A tryptophan, set beside a phenylalanine on a helical stretch, was the landmark of the site on this target, a DUF3047 domain-containing protein. The site also included strands rich in aromatic residues and loops bearing a cluster of aspartates. The binder was a three-helix miniprotein of 71 residues. Every structure and binding outcome described here was computed, not measured.

Target sequence: MCMKKQLSWIVICLLPLTAWAVNDRIDIARFSQGDLGGWQRKVFSGETAYTLREAEGKTALFAQSQSSASGLFREVSIDLNKTPVLYWTWKIDTTLTGNDERTKAGDDYPARIYVVFSGGMMFWRTRAINYVWSNQQPINSSWRNAFTSNAGMIAVQSGTDHVGRWMKQSSDVCADYQRIFGEEPGQVDAVAIMTDTDNTGAAATAWYGDIWFGAR

Starting binder: NQSGSIMTVIFQEKAKFNDILIEMFREALDELEDKLDEVRESGDGDEEREEELEEAIEDLEEKIEEVEENQ

The predicted pose of the binder on its target:
């Protein structure tokens, strides 16, 4: 799947040049348009506030966490053969300090995005990739979550160097799934957002911009 | 918990719902064991289906242990 980028050289002249050959992006979050359609709240421990607010001339999702863990999620159906790359923007206002993220007690992040692969009827096989703004892990490092090996963590940003700045992110979800789990992924079935501070008892605020899947 | 199937990985990550997760997993385990018994009793000799069910049971038992260790 992730390695199948070659098109078999067969008779293509019979195919239209239209949308079949062009699959530019699939929008998941349109916060810049004030749109929360399809997003559902889930509370794990105390409530993280998620509100659409204007910042620097655009609307984005503002997350405010105080000793809390709650997220937003949206059900999707993404074919990673067509649109394997997740694109998003975000900004954090602070990192957390003093927690070891590779431990259960330290599993808090100022910002993270989940990409979820459902196990279907075998729901205990459901997996996720967490794209995190890590507090101190090296950028591009990855590890299995301390609570479950079904969650893979990838530090796509880290530390304080870019705190207060909007960062543009992209991640090849298909390749990341192979690297973390050693298997070809199925389709993406949900995307989730969480800013959480419940294990450390801290406070954090973060901003999430638009999120979409696209081509390489 | 109907909303839990997609969210099971996140539930487990936050460790808030361990008792609910264990209950859900044990109900699923019972269903798999019943299906395995049916396949074995049918006499069709479907070794591939039997092996698939045995692997799913082992995976689920390991997952139950994982959740129990988080408590």
């Amino acid at each position: 799947m992730c390695m199948k980028k070659q098109l078999s050289w067969i008779v293509i002249c019979l195919l239209p040049l239209t949308a079949w050959a062009v699959n530019d992006r699939i929008d998941i979050a349109r916060f810049s348009q004030g749109d929360l359609g399809g997003w559902q709240r889930k509370v794990f421990s105390g409530e993280t506030a998620y509100t659409l607010r204007e910042a620097e001339g655009k609307t984005a999702l503002f997350a405010q966490s105080q000793s809390s863990a709650s997220g937003l999620f949206r059900e999707v159906s993404i074919d990673l053969n067509k649109t394997p790359v997740l694109y998003w923007t975000w900004k954090i206002d602070t990192t957390l300090t003093g927690n070891d993220e590779r431990t259960k007690a330290g599993d808090d992040y100022p910002a993270r995005i989940y990409v979820v692969f459902s196990g279907g009827m075998m729901f205990w096989r459901t997996r996720a990739i967490n794209y995190v703004w890590s507090n101190q892990q090296p950028i591009n490092s990855s590890w299995r979550n301390a609570f479950t090996s079904n969650a893979g963590m990838i530090a796509v940003q880290s530390g304080t160097d870019h705190v207060g700045r909007w960062m543009k992110q992209s991640s090849d979800v298909c390749a990341d799934y192979q690297r973390i789990f050693g298997e070809e992924p199925g389709q993406v079935d949900a995307v989730a957002i969480m800013t959480d501070t419940d294990n450390t008892g801290a406070a954090a605020t973060a901003w999430y911009g638009d999120i979409w899947f696209g081509a390489r | 918990n109907q909303s839990g199937s997609i969210m099971t990985v996140i539930f487990q990550e936050k460790a808030k719902f361990n008792d609910i997760l264990i209950e859900m997993f044990r109900e699923a385990l019972d269903e798999l064991e019943d299906k395995l018994d049916e396949v074995r009793e049918s006499g069709d000799g479907d070794e591939e289906r039997e092996e698939e069910l045995e692997e799913a049971i082992e995976d689920l038992e390991e997952k139950i242990e994982e959740v129990e260790e988080n408590q």

In the starting model, the binder's first helix lay against the target's strands, while its second and third helices gathered around target F123 and W124. Each round of replacements was made on the best design so far, called the baseline, and compared with it.

## Round 1: I10M and N70W

With I10M and N70W in place, the binder was predicted to bind far worse. In helix 1, I10 had rested against target F44 and Y114. In helix 3, N70 had hydrogen-bonded to target K104 and the backbone of F147. The variant could not be placed reliably, so either the longer, flexible methionine or the exchange of a small amide for a bulky ring could have been responsible.

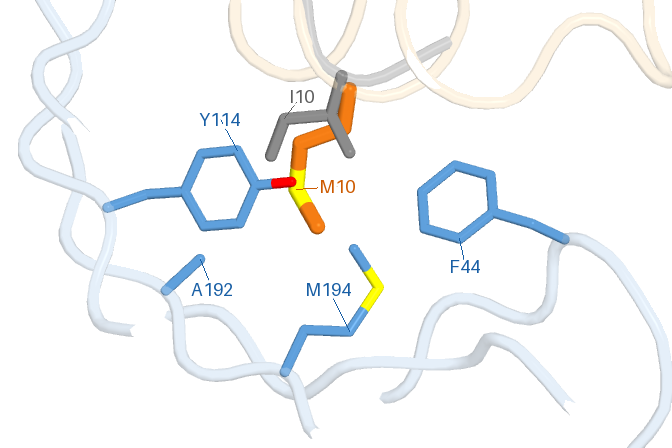
I10M beside target F44, Y114, A192 and M194, with the old side chain gray, the new one orange and target residues blue. Each close-up shows one of several predicted models, with close polar atoms joined by dashes; only those that persist from model to model count as bonds in the text.

## Round 2: A15V and L60V

The variant carrying A15V and L60V showed a loss in predicted affinity and was set aside. In the loop after helix 1, A15 had touched target F147, whereas valine met F44. In helix 3, V60 kept leucine's contact with target W124. Contacts also shifted along helix 1, suggesting that the branched loop residue altered how that helix sat.

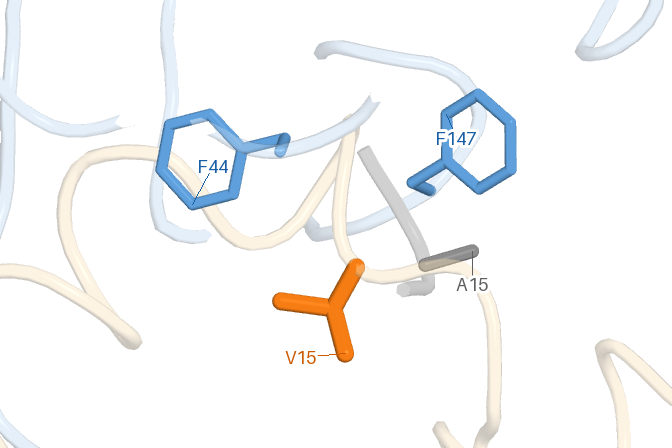
A15V with target F44 and F147.

## Round 3: M7L and L60V

Next to the baseline, the variant with M7L and L60V was predicted to bind better. In helix 1, L7 retained methionine's contacts with target K42 and F73 but left F44, while V60 still met target W124. Leucine, being less flexible, may have cost less to hold in place. Since L60V had also accompanied a loss, its partner replacement probably made the difference. Both replacements entered the baseline.

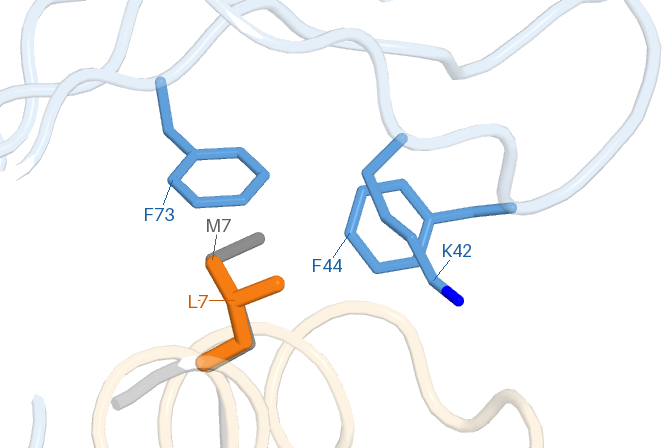
M7L with target K42, F44 and F73.

## Round 4: E13D and E66K

Given E13D and E66K, the binder was expected to bind far less readily. E13, in helix 1, had formed a salt bridge with target R112 and hydrogen bonds with Y114, N130 and N145. E66, in helix 3, had hydrogen-bonded to target T148 and S149. No dependable complex emerged. Aspartate may have been too short to reach its partners, and lysine could not accept hydrogen bonds as glutamate had.

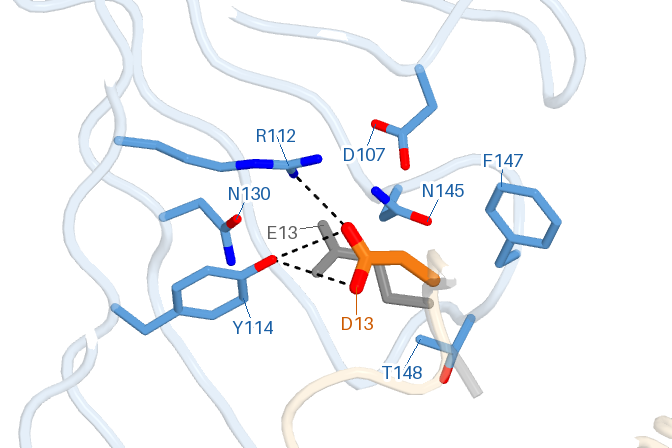
E13D among target residues including R112, Y114, N130 and N145.

## Round 5: I10V and F17M

With I10V and F17M, modelled binding was weaker, and the baseline stood. V10 kept target Y114 but exchanged F44 for V116, while binder loop residue 17 moved from target K42 to F44. Binder F11 gained contacts with target Y114, A192 and M194, as though helix 1 had resettled around the smaller valine, although neither replacement was tested alone.

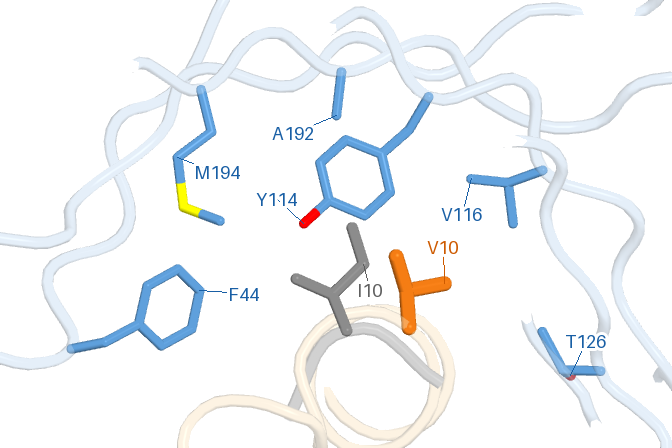
I10V with target residues including F44, Y114 and V116.

## Round 6: E13D and E66L

Pairing E13D with E66L brought a large loss in computed affinity. The model gave no trustworthy placement. Leucine had no polar side-chain group to offer target T148 and S149, and aspartate again shortened the reach toward target R112. The recurrence cast suspicion on E13D, but binder E66 had been removed both times too.

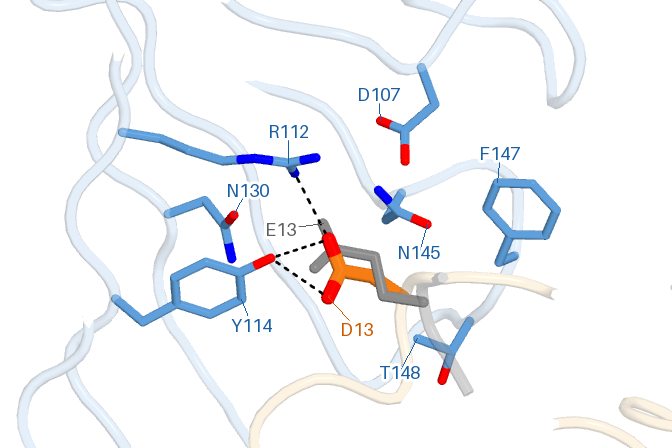
E13D with target residues including D107, R112, Y114 and N145.

## Round 7: I6K and A28L

Compared with the baseline, the I6K and A28L variant was predicted to bind far worse. I6, in helix 1, had lain against target E75 and V116, and A28, in helix 2, against target F123 and W124. The new arrangement was too uncertain to read. Lysine may have put a charge on a partly nonpolar surface, or leucine may have crowded the aromatic pair.

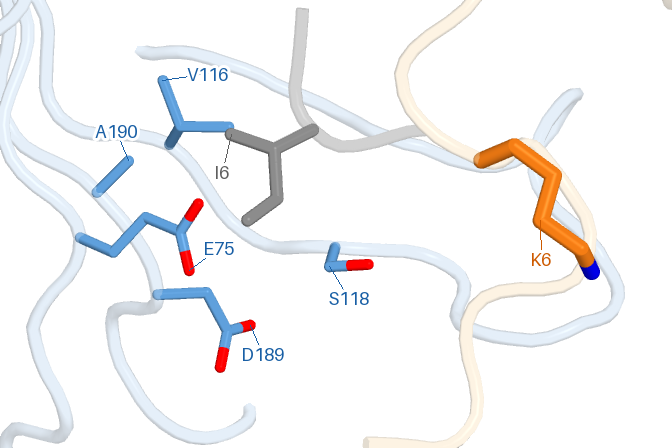
I6K, with the variant laid onto the earlier design's pose, near target E75, V116, S118, D189 and A190.

## Round 8: E66R and N70T

Carrying E66R and N70T, the binder was expected to engage the target far less readily. Both replacements altered the end of helix 3, which had hydrogen-bonded to target K104 and the loop from F147 to S149. No reliable structure showed what followed, but arginine substituted a donor for an acceptor, and threonine had less reach than asparagine. Either could have loosened this polar attachment.

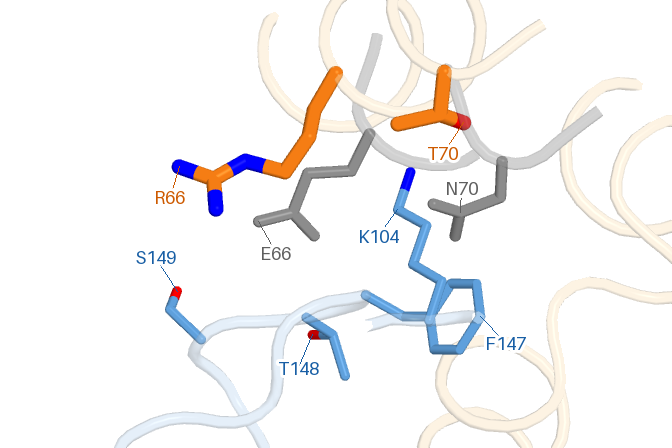
E66R and N70T with target K104, F147, T148 and S149.

## Round 9: Q12A and E13K

With Q12A and E13K in helix 1, predicted binding was about the same, and neither was kept. A12 gave up glutamine's contact with target T148 and only grazed F147. K13 lost glutamate's network and sat near the like charge of target R112, but formed salt bridges with D107, D108, D196 and D198. The site offered partners for either charge, and the new set apparently made up for the old.

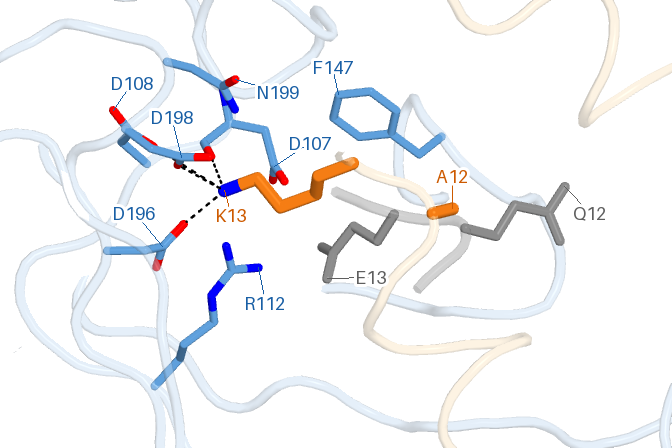
E13K and Q12A, with the old binder laid onto the new pose, near target residues including D107, D108, R112, D196 and D198.

## Round 10: K16N and L32I

The K16N and L32I variant lost predicted affinity. In the binder's loop, N16 hydrogen-bonded to the backbone of target F44, a residue that lysine had leaned on. In helix 2, I32 still touched target W124. Elsewhere, binder K14 and K63 lost hydrogen bonds to target D107 and S149, respectively, but other contacts formed, leaving no clear explanation.

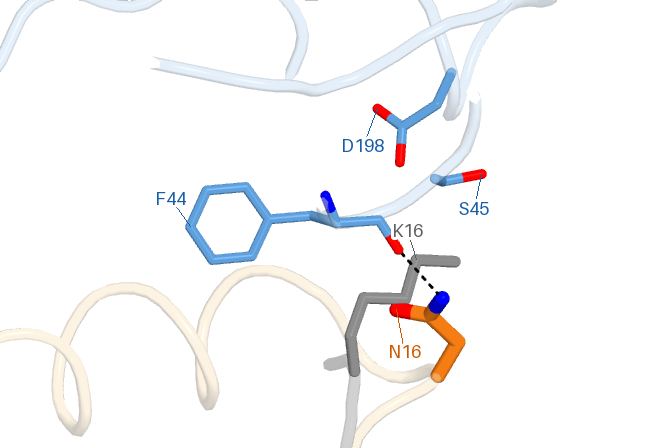
K16N with target F44, S45 and D198.

## Round 11: S3K, K14Y and M24V

Beside the baseline, the variant with S3K, K14Y and M24V was modelled as binding about equally well, and was not adopted. In helix 1, residue 3 switched its hydrogen bond from target E75 to Q40. Y14 surrendered lysine's salt bridges to target D108, D196 and D198, and lay against F44, S45, A69 and D198. In helix 2, V24 kept the contact with target F123. The tyrosine's broad surface may have offset the lost charge pairing.

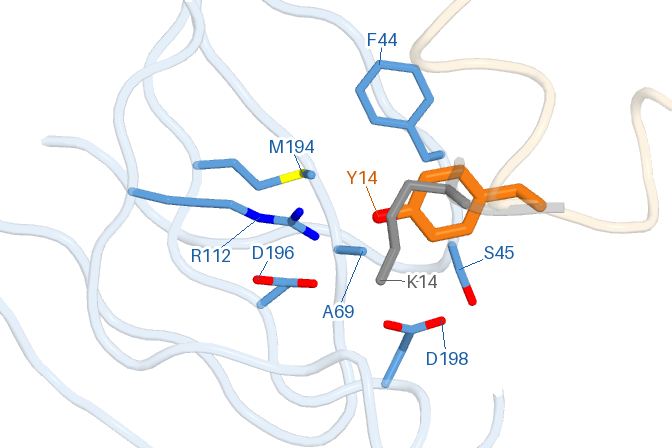
K14Y with target residues including F44, S45, A69, D196 and D198.

## Round 12: F11Q and Q12L

After F11Q and Q12L, the binder was expected to bind more readily. In helix 1, F11 had rested on target K42 and F44, which glutamine only brushed. L12 kept the contact with target T148, whose methyl group may have suited a nonpolar neighbor. Binder T8, K16 and F17 gained contacts with target F123, S45 and F44, respectively, so the benefit may have come from a broader adjustment. Both replacements were carried forward.

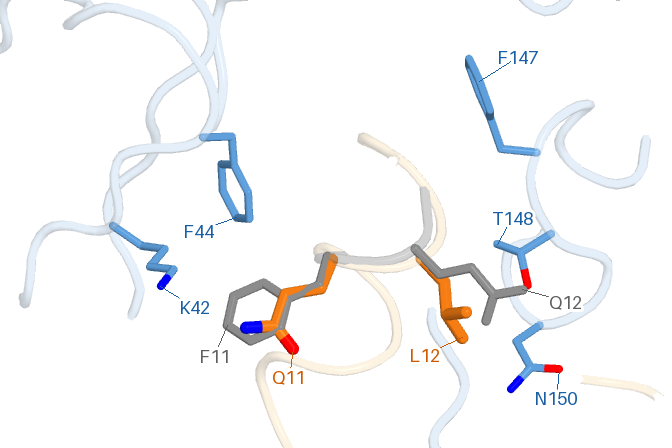
Q12L and F11Q with target K42, F44, F147, T148 and N150.

## Round 13: F17D, E55S and K63V

With F17D, E55S and K63V in place, predicted binding improved. In helix 3, V63 traded lysine's hydrogen bonds to target S149 and N150 for contact with W124, and S55 hydrogen-bonded to target R125, which glutamate had scarcely reached. In the loop, D17 let go of target K42 and F44. Fuller nonpolar cover for the tryptophan was a plausible cause, though the effects could not be separated. All three joined the baseline.

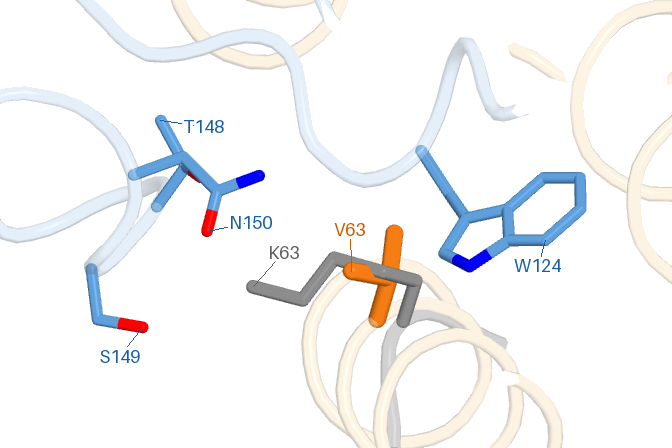
K63V with target W124, T148, S149 and N150.

## Round 14: A28P and E69D

The combination of A28P and E69D lowered computed affinity. P28 touched target F123 as well as W124, but binder L21 and M24 lost F123, and the backbone of binder A56 lost its hydrogen bond to W124. In helix 3, D69 made a backbone hydrogen bond to target K104, previously only grazed. Proline, which lacks the amide hydrogen a helix uses, may have distorted helix 2.

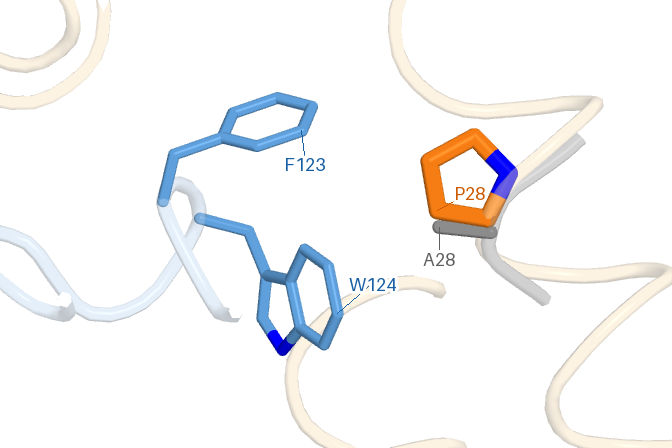
A28P with target F123 and W124.

## Round 15: S3K and A28P

Against the baseline, the S3K and A28P variant was predicted to bind worse. K3 hydrogen-bonded to target Q40 instead of E75, which it still touched. P28 again met both aromatic residues, and the same contacts of binder L21, M24 and A56 disappeared. This repetition with a different partner strengthened the case against proline.

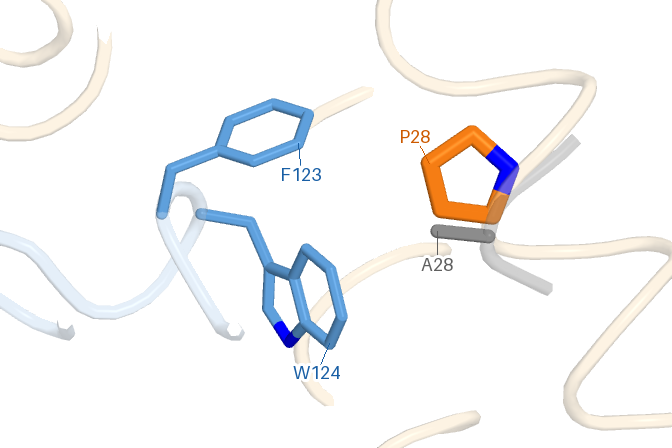
A28P beside target F123 and W124.

## Round 16: G4I and E23K

Bearing G4I and E23K, the binder was expected to bind much as before, and the baseline was retained. Neither position 4 in helix 1 nor position 23 in helix 2 made lasting contact with the target, before or after, which probably explained their tolerance of added bulk and reversed charge.

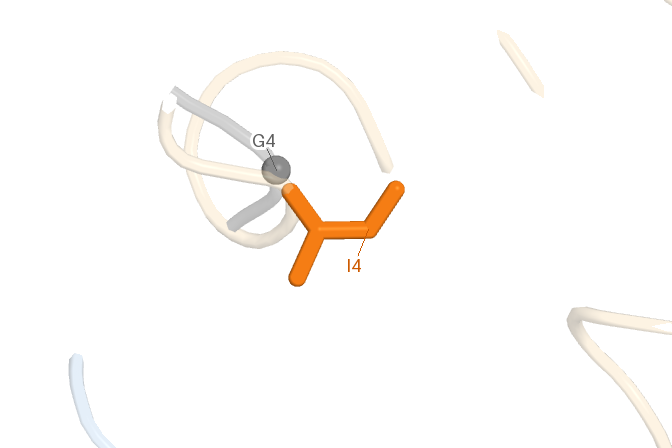
G4I, with no target residue close enough to be drawn.

## What the predictions favored

The best design was that of round 13, which carried M7L, F11Q, Q12L, F17D, E55S, L60V and K63V and was predicted to bind far better than the start.

Final binder: NQSGSILTVIQLEKAKDNDILIEMFREALDELEDKLDEVRESGDGDEEREEELESAIEDVEEVIEEVEENQ

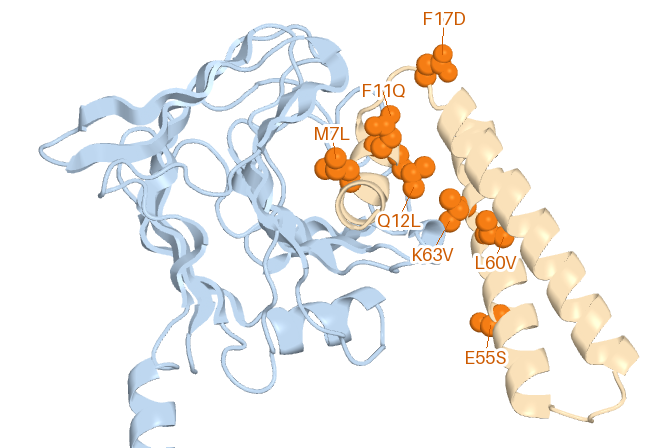
The whole final complex, with the target pale blue, the binder pale orange and side chains that differ from the start as orange spheres.

The predictions favored a nonpolar cradle for target F123 and W124, built from binder L21, M24, F25, A28, L32, V60 and V63, with S55 and D59 engaging target R125 at its edge. Along helix 1, they favored aliphatic side chains: I6, L7, V9 and I10 against the target's strands, and L12 against its T148. Binder positions 11 and 17 did not need aromatic rings.

Polar contacts completed the interface. Binder E13 paired with target R112, and binder K14 with the aspartate cluster, although variants with lysine at 13 or tyrosine at 14 found other partners and held level. Binder E66 and N70 supplied hydrogen bonds to the target loop around F147 and S149, and every variant that altered either fared far worse.

Because replacements came in groups, the warnings remained inferences. The predictions argued most consistently against proline at 28, aspartate at 13, departures from isoleucine at 10 and the removal of E66 or N70, and more tentatively against a positive charge at 6 or added bulk at 15 or 28.